# Substitutions in an antibody Fv against a DUF3467 protein

The target is a DUF3467 domain-containing protein from Sphingomonadaceae: MSADKPHERFSAQATFYLRNLDPEDLQAEAIAVHYQDPPRPSESGGTTISLRFPALIVAHYVAEGGAVAEKVARILNAHWDDE

The starting binder is an antibody Fv: VH: QVQLQESGPGLVKPSETLSLTCTVSGGSLSSRNYAWGWIRQPPGKGLEWIGSIYAVGSTDYNPSLKSRVTISVDTSKNQFSLKMNSMTAADTAVYYCARLHLDLLPDGRFYPELYVDYWGQGTLVTVSS VL: QSALTQPPSVSGAPGQRVAISCTGSSANLGAGAAVHWYQQLPRTAPKLLIYGNSNRPSGVPDRFSGSQSGTSASLVITGLQPEDEADYFCQSLDVYNYAVVFGTGTKVTVL

Binder residues carry the label HC (heavy chain) or LC (light chain), and unlabelled residues belong to the target. Numbering is sequential along each chain and follows no antibody scheme. All structures and outcomes here are computed, and none has been confirmed by experiment.

## The site

In the starting model, the antibody meets two main stretches of the target. Around Gln13 to Asn20, CDR-H2 and the neighbouring framework make the contacts: HC Gly57 pairs its backbone with that of Phe16, and HC Asp74 forms a salt bridge with Arg19.

Along Thr47 to Phe53, CDR-H3 makes backbone hydrogen bonds to the hydrophobic residues Ile49 and Leu51 and packs against both. CDR-L1 bonds to Thr47, and CDR-L3 also covers Ile49. Further salt bridges join HC Asp60 to Arg52 and HC Arg109 to Asp37.

## LC Y96L and Y98W

The first mutant combines LC Y96L and Y98W in CDR-L3 and is expected to reduce affinity sharply.

LC Tyr96 lies against Ser2 and Pro39, while LC Tyr98 hydrogen bonds to His7 and contacts Gln36 and Ile49. Both hydroxyls disappear and both side chains change shape. The mutant cannot be placed reliably on the target, so the cause is uncertain. The starting design stays.

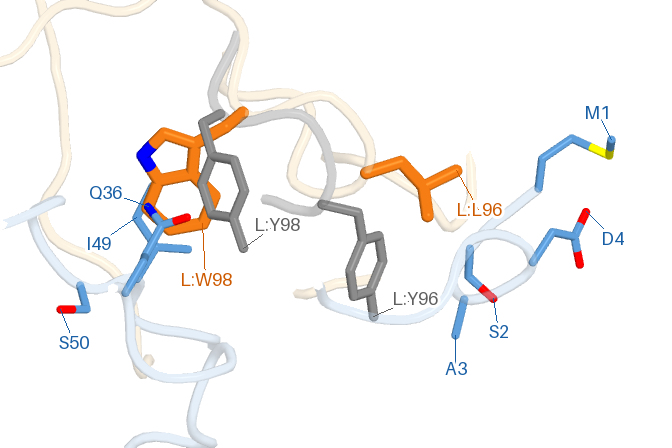
LC Y98W and Y96L are laid onto the earlier pose, with old side chains gray, new ones orange and target residues, including Ser2, Gln36 and Ile49, blue. Dashes in these pictures mark polar contacts in a single prediction; the text counts only contacts that most of the models share.

## HC G57D, S58R and Y111K with LC N97F

With HC G57D, S58R and Y111K plus LC N97F, computed binding goes down.

In CDR-H2, HC Gly57 pairs with Phe16 and HC Ser58 bonds to the backbone of Arg52. In CDR-H3, HC Tyr111 covers Ile49 and Leu51, whereas LC Asn97 has no lasting contact. An arginine beside Arg52 could be repelled, but no dependable model of the complex is available to support this, and the substitutions cannot be judged separately. None is kept.

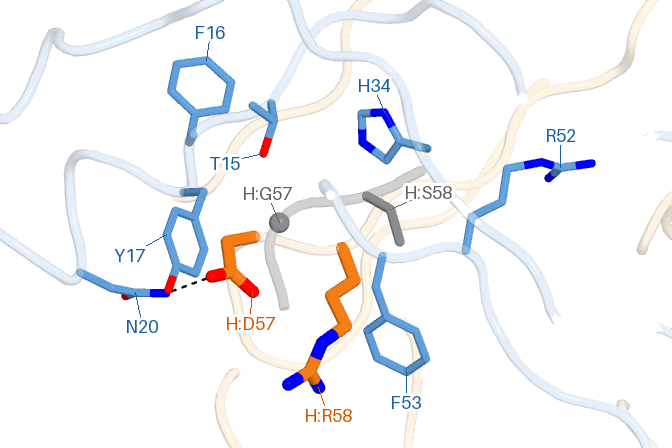
HC G57D and S58R are shown with target Phe16, His34 and Arg52.

## HC S58N

On its own, HC S58N is predicted to destabilize the complex greatly.

The serine fits against Arg52 and hydrogen bonds to its backbone. Asparagine is also polar, but it is larger and holds its bonding groups farther out. The mutant's placement is unresolved, though a reasonable inference is that this position needs a small side chain. HC Ser58 stays.

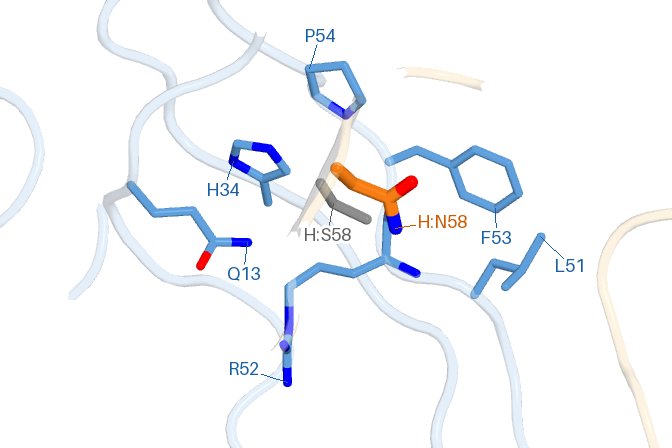
HC S58N is shown among target Gln13, His34, Leu51 and Arg52.

## HC G57F with LC G32H, V95Q and Y98T

The mutant carrying HC G57F and LC G32H, V95Q and Y98T is a much poorer predicted binder and is set aside.

Rings replace two glycines, HC Gly57 beside Phe16 and LC Gly32 of CDR-L1, which grazes Gly46 and Thr47. LC Val95 and LC Tyr98, both resting on Ile49, give way to more polar residues. Crowding or poorer cover for Ile49 could be responsible, but no trustworthy arrangement emerges to decide between them.

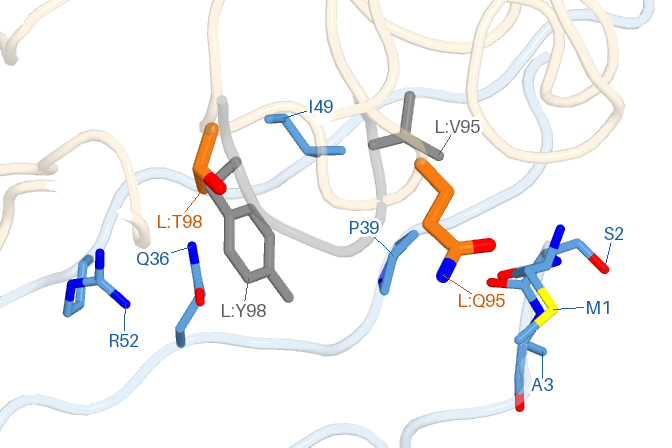
LC Y98T and V95Q are laid onto the earlier pose near target Gln36, Pro39 and Ile49.

## HC G57V

The single substitution HC G57V is expected to enhance affinity.

The glycine's backbone bond to Phe16 gives way to valine packing against Tyr17, Phe53 and Pro54, a nonpolar group well suited to its methyls. Nearby, HC Thr59 gains a hydrogen bond to Arg52 and HC Asp60 one to Gln36, while other CDR-H2 contacts with Phe16, Asn20 and Phe53 lapse. The gains appear to outweigh the losses, and this becomes the best design so far.

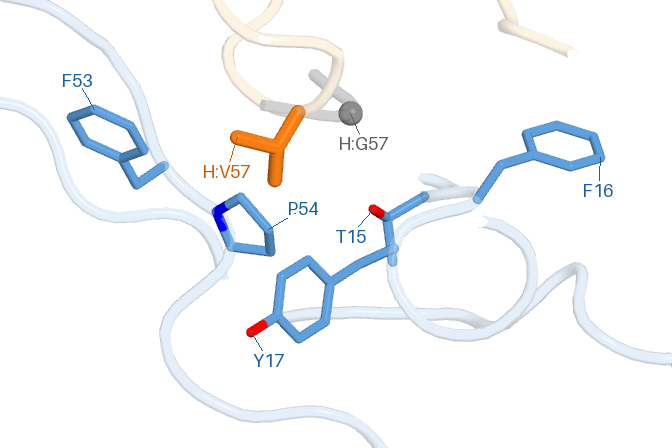
HC G57V is shown with target Phe16, Tyr17, Phe53 and Pro54.

## HC V56F, V57G and T59A with LC Y98I

Together, HC V56F, V57G and T59A and LC Y98I are predicted to boost binding.

The antibody shifts on the target. HC Val56 only brushes Asn20, but HC Phe56 bonds to it through the backbone and spreads over Leu51, Arg52, Phe53 and Pro54. The restored HC Gly57 pairs with Phe16 again, so the loop plausibly benefits from having both packing and backbone pairing.

HC Ala59 gives up the threonine's bonds to Arg52 for a backbone bond to Gln13, and HC Ser58 turns to Thr15 and His34. LC Ile98 keeps Gln36 and Ile49 but loses His7, Asp37 and Pro39. No single substitution can take the credit, and all four carry forward.

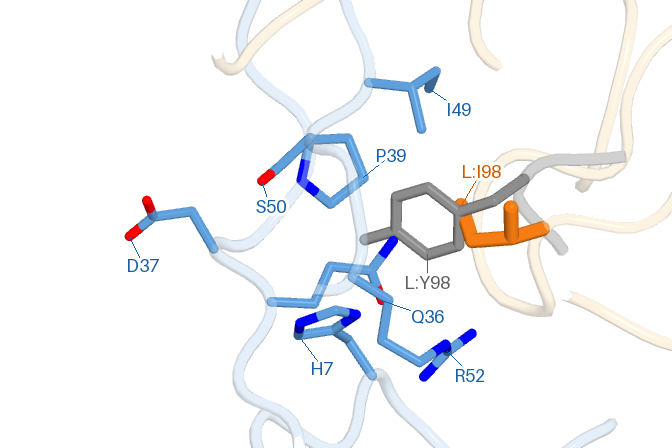
LC Y98I is shown with target His7, Gln36, Pro39 and Ile49.

## HC S58Y, R109E, F110I and P112N

Combining HC S58Y, R109E, F110I and P112N is predicted to diminish binding severely.

HC Arg109 forms a salt bridge with Asp37, which a glutamate would tend to repel. HC Phe110 spans Asp37, Arg40 and Thr48 to Ser50, HC Pro112 skims Thr47 and Thr48, and tyrosine adds bulk where HC Ser58 bonds to Thr15 and His34. Several causes are plausible, and the mutant settles into no clear orientation. It is dropped.

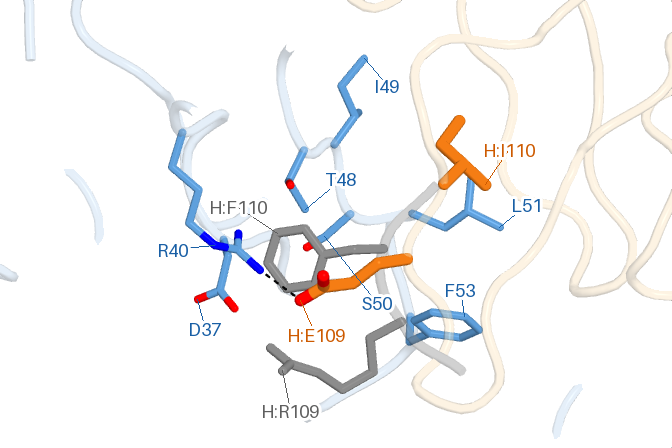
HC R109E and F110I are shown with target Asp37, Arg40 and Ile49.

## HC F56P and Y111F

With HC F56P and Y111F, computed binding goes down steeply.

HC Pro56 retains Asn20 and Phe53 but loses the phenylalanine's reach to Leu51, Arg52 and Pro54. HC Phe111 lacks the tyrosine's backbone bond to Ile49 and its packing on Ile49 and Leu51, and merely grazes Thr48. Weaker coverage of this stretch by both loops probably explains the result. Neither substitution is kept.

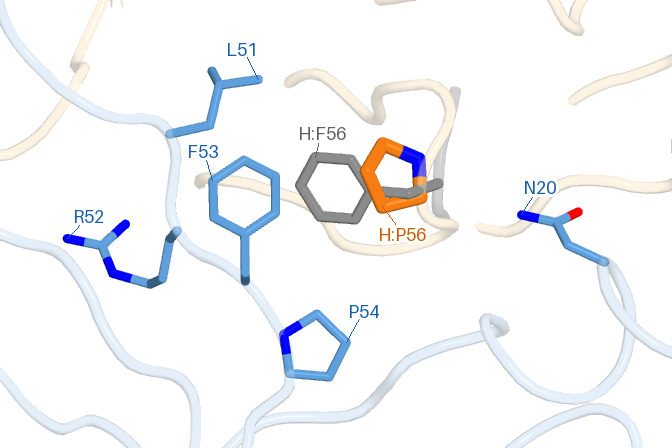
HC F56P is shown with target Asn20 and Leu51 to Pro54.

## HC D107S and F110I

The CDR-H3 pair HC D107S and F110I is expected to reduce affinity greatly.

HC Asp107 makes only slight contact with Arg40, although its charge may help there. Isoleucine, branched close to the backbone, may fit poorly where the flat ring of HC Phe110 lies between Arg40 and Ile49. Both ideas are tentative, since the mutant's position is ill defined. The best design so far stands.

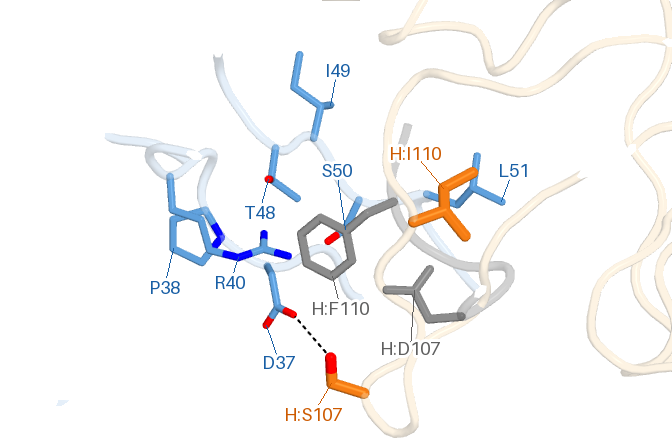
HC F110I and D107S are shown with target Asp37, Arg40 and Thr48 to Leu51.

## HC A59N, F110W, Y111L and P112Q

HC A59N, F110W, Y111L and P112Q give a far poorer predicted binder, which is discarded.

The first three keep their predecessors' partners, and HC Gln112 loses only a light touch on Thr47 and Thr48. Elsewhere, HC Phe56 leaves Arg52 and Pro54 and HC Leu102 leaves Leu51, while contacts with Phe16 and Thr47 are gained. These mixed changes do not clearly explain so large a drop.

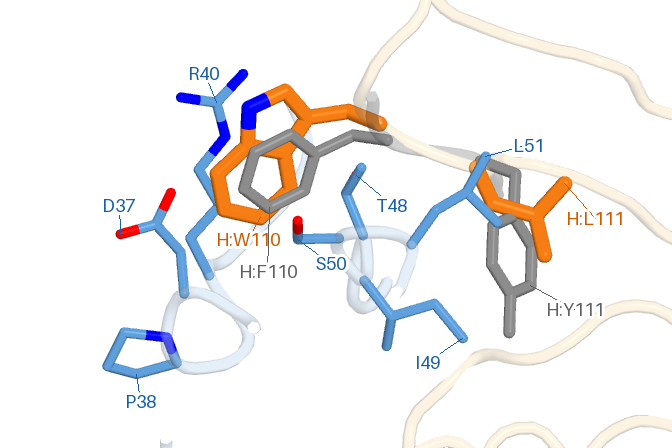
HC F110W and Y111L are shown with target Arg40, Ile49 and Leu51.

## HC Y111D with LC N97D

Introducing HC Y111D and LC N97D is predicted to stabilize the complex.

HC Asp111 gives up the tyrosine's hold on Ile49 and Leu51 and sits loosely by the polar Ser42, Thr47 and Thr48. Other CDR-H3 residues take over: HC Phe110 now pairs with the backbone of Ile49 and covers both hydrophobic side chains, and HC Gly108 pairs with Leu51.

LC Asp97, like the asparagine, hardly contacts Arg52, though it now offers an opposite charge. The gain could come from the rearranged loop, this attraction or both. The pair enters the best design so far.

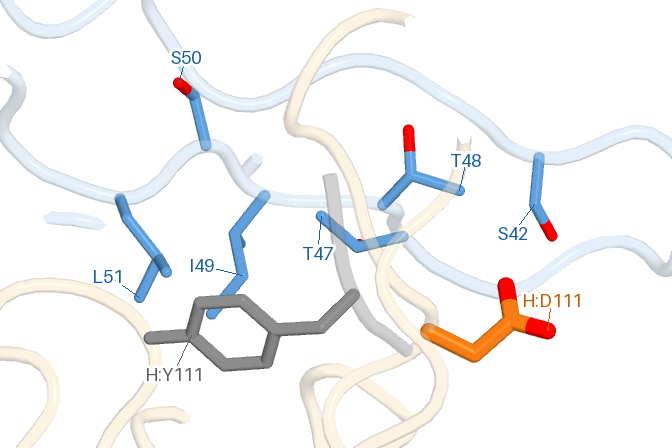
HC Y111D is shown with target Ser42 and Thr47 to Leu51.

## HC F110L

HC F110L leaves computed binding essentially unchanged.

Leucine preserves the backbone bond to Ile49 and the packing against Ile49 and Leu51. Elsewhere, LC Ala31 gains a backbone bond to Thr47 and HC Leu102 loses Leu51. In this arrangement of the loop, an aromatic ring seems unnecessary. With no gain, HC Phe110 is retained.

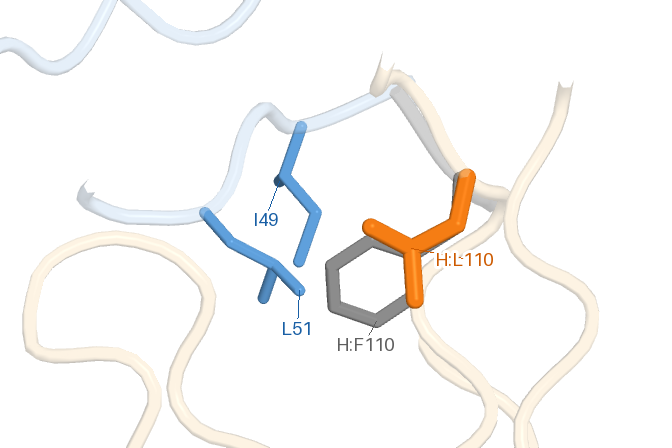
HC F110L is shown with target Ile49 and Leu51.

## HC A59T and F110Y with LC D97N and I98Y

HC A59T and F110Y, joined by LC D97N and I98Y, are predicted to destabilize the complex strongly.

Three of these restore starting residues. Both HC positions keep their contacts, although HC Tyr110 brings a hydroxyl to a nonpolar patch. LC Asn97 removes the negative charge near Arg52, and LC Tyr98 contacts His7, Gln36 and Ile49, whereas the isoleucine by now rests on Leu51. Contacts around Arg19 also thin out. No one cause stands out, and the mutant is not kept.

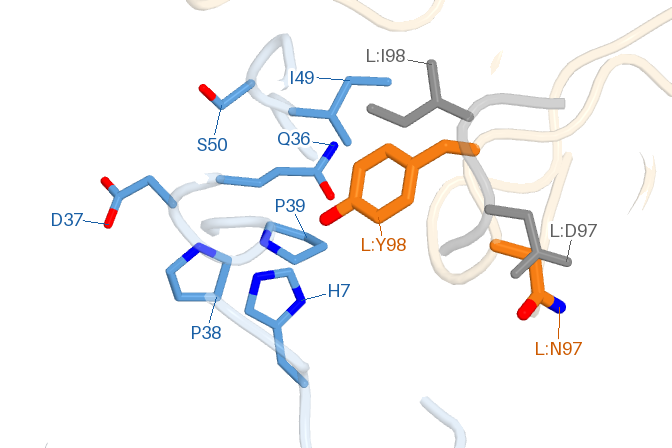
LC I98Y and D97N are shown with target His7, Gln36 and Ile49.

## HC A55E

With HC A55E in CDR-H2, predicted affinity stays about the same.

Both residues hydrogen bond to Arg19 through the backbone. The glutamate forms no salt bridge despite the nearby arginine, which may be why it adds nothing. HC Ala55 stays.

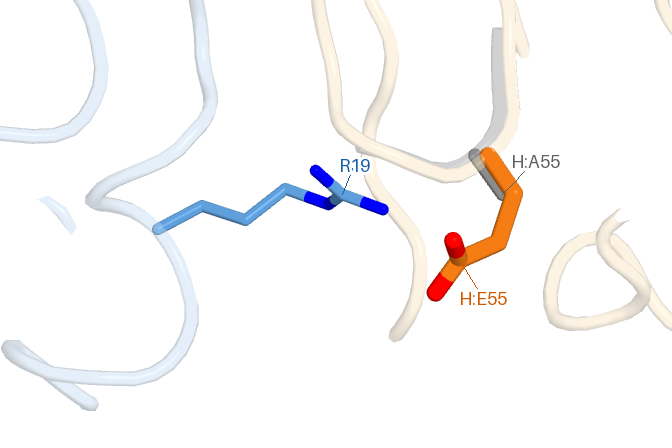
HC A55E is shown with target Arg19.

## HC G108D and F110T

HC G108D and F110T together are predicted to diminish binding.

The backbone bonds from these positions to Leu51 and Ile49 both disappear. HC Asp108 just reaches Phe53, and HC Thr110 contacts Thr48 in place of the hydrophobic pair. The glycine may permit a backbone shape that aspartate disfavors, and threonine may be too small and polar. Neither is carried forward.

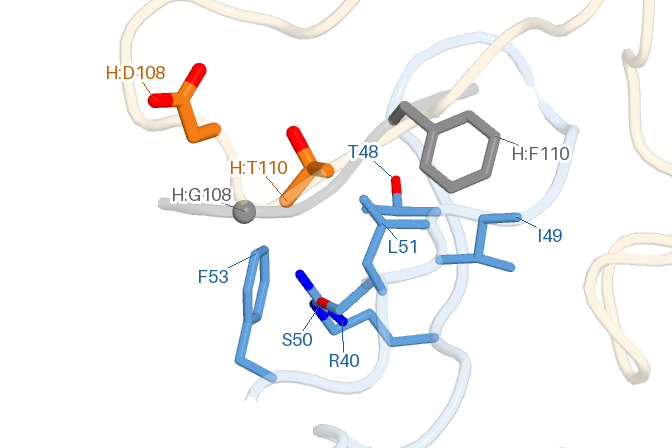
HC F110T and G108D are shown with target Thr48, Ile49, Leu51 and Phe53.

## The final design

The best design overall carries HC V56F, T59A and Y111D with LC N97D and Y98I, and it is a far better predicted binder than the start.

Its sequence is: VH: QVQLQESGPGLVKPSETLSLTCTVSGGSLSSRNYAWGWIRQPPGKGLEWIGSIYAFGSADYNPSLKSRVTISVDTSKNQFSLKMNSMTAADTAVYYCARLHLDLLPDGRFDPELYVDYWGQGTLVTVSS VL: QSALTQPPSVSGAPGQRVAISCTGSSANLGAGAAVHWYQQLPRTAPKLLIYGNSNRPSGVPDRFSGSQSGTSASLVITGLQPEDEADYFCQSLDVYDIAVVFGTGTKVTVL

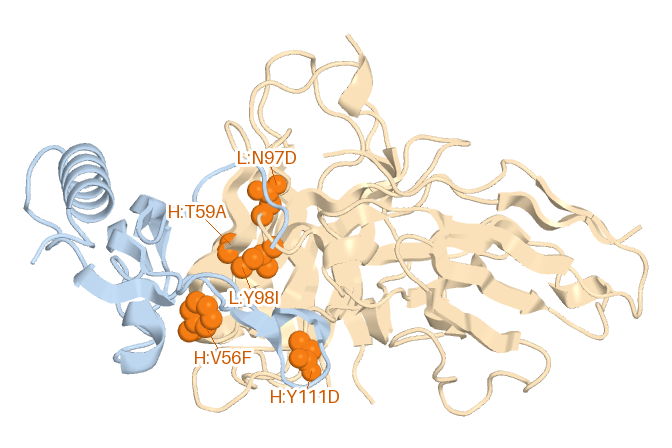
The final complex is shown with the target pale blue, the binder pale orange and the side chains that differ from the start as orange spheres.

## What this target wants

The predictions favor backbone pairing and hydrophobic cover at Ile49 and Leu51. HC Gly108 and HC Phe110 supply the pairing, with leucine serving about equally at HC position 110. HC Tyr54, HC Leu102, HC Leu104, HC Pro112, LC Val95 and LC Ile98 complete the cover. Aspartates at HC position 111 and LC position 97 are favored as a pair at the edge of the interface.

In CDR-H2, the favored combination is an aromatic HC Phe56 across Leu51 to Pro54, HC Gly57 paired with Phe16, and a small, hydrogen-bonding HC Ser58. The salt bridges from HC Asp60 to Arg52 and HC Arg109 to Asp37 remain, as do framework contacts with Phe16 and Arg19.

The clearest change to avoid is a larger residue at HC position 58. Combined mutants also argue, less directly, against reversing the charge of HC Arg109, placing proline at HC position 56, or putting isoleucine or threonine at HC position 110.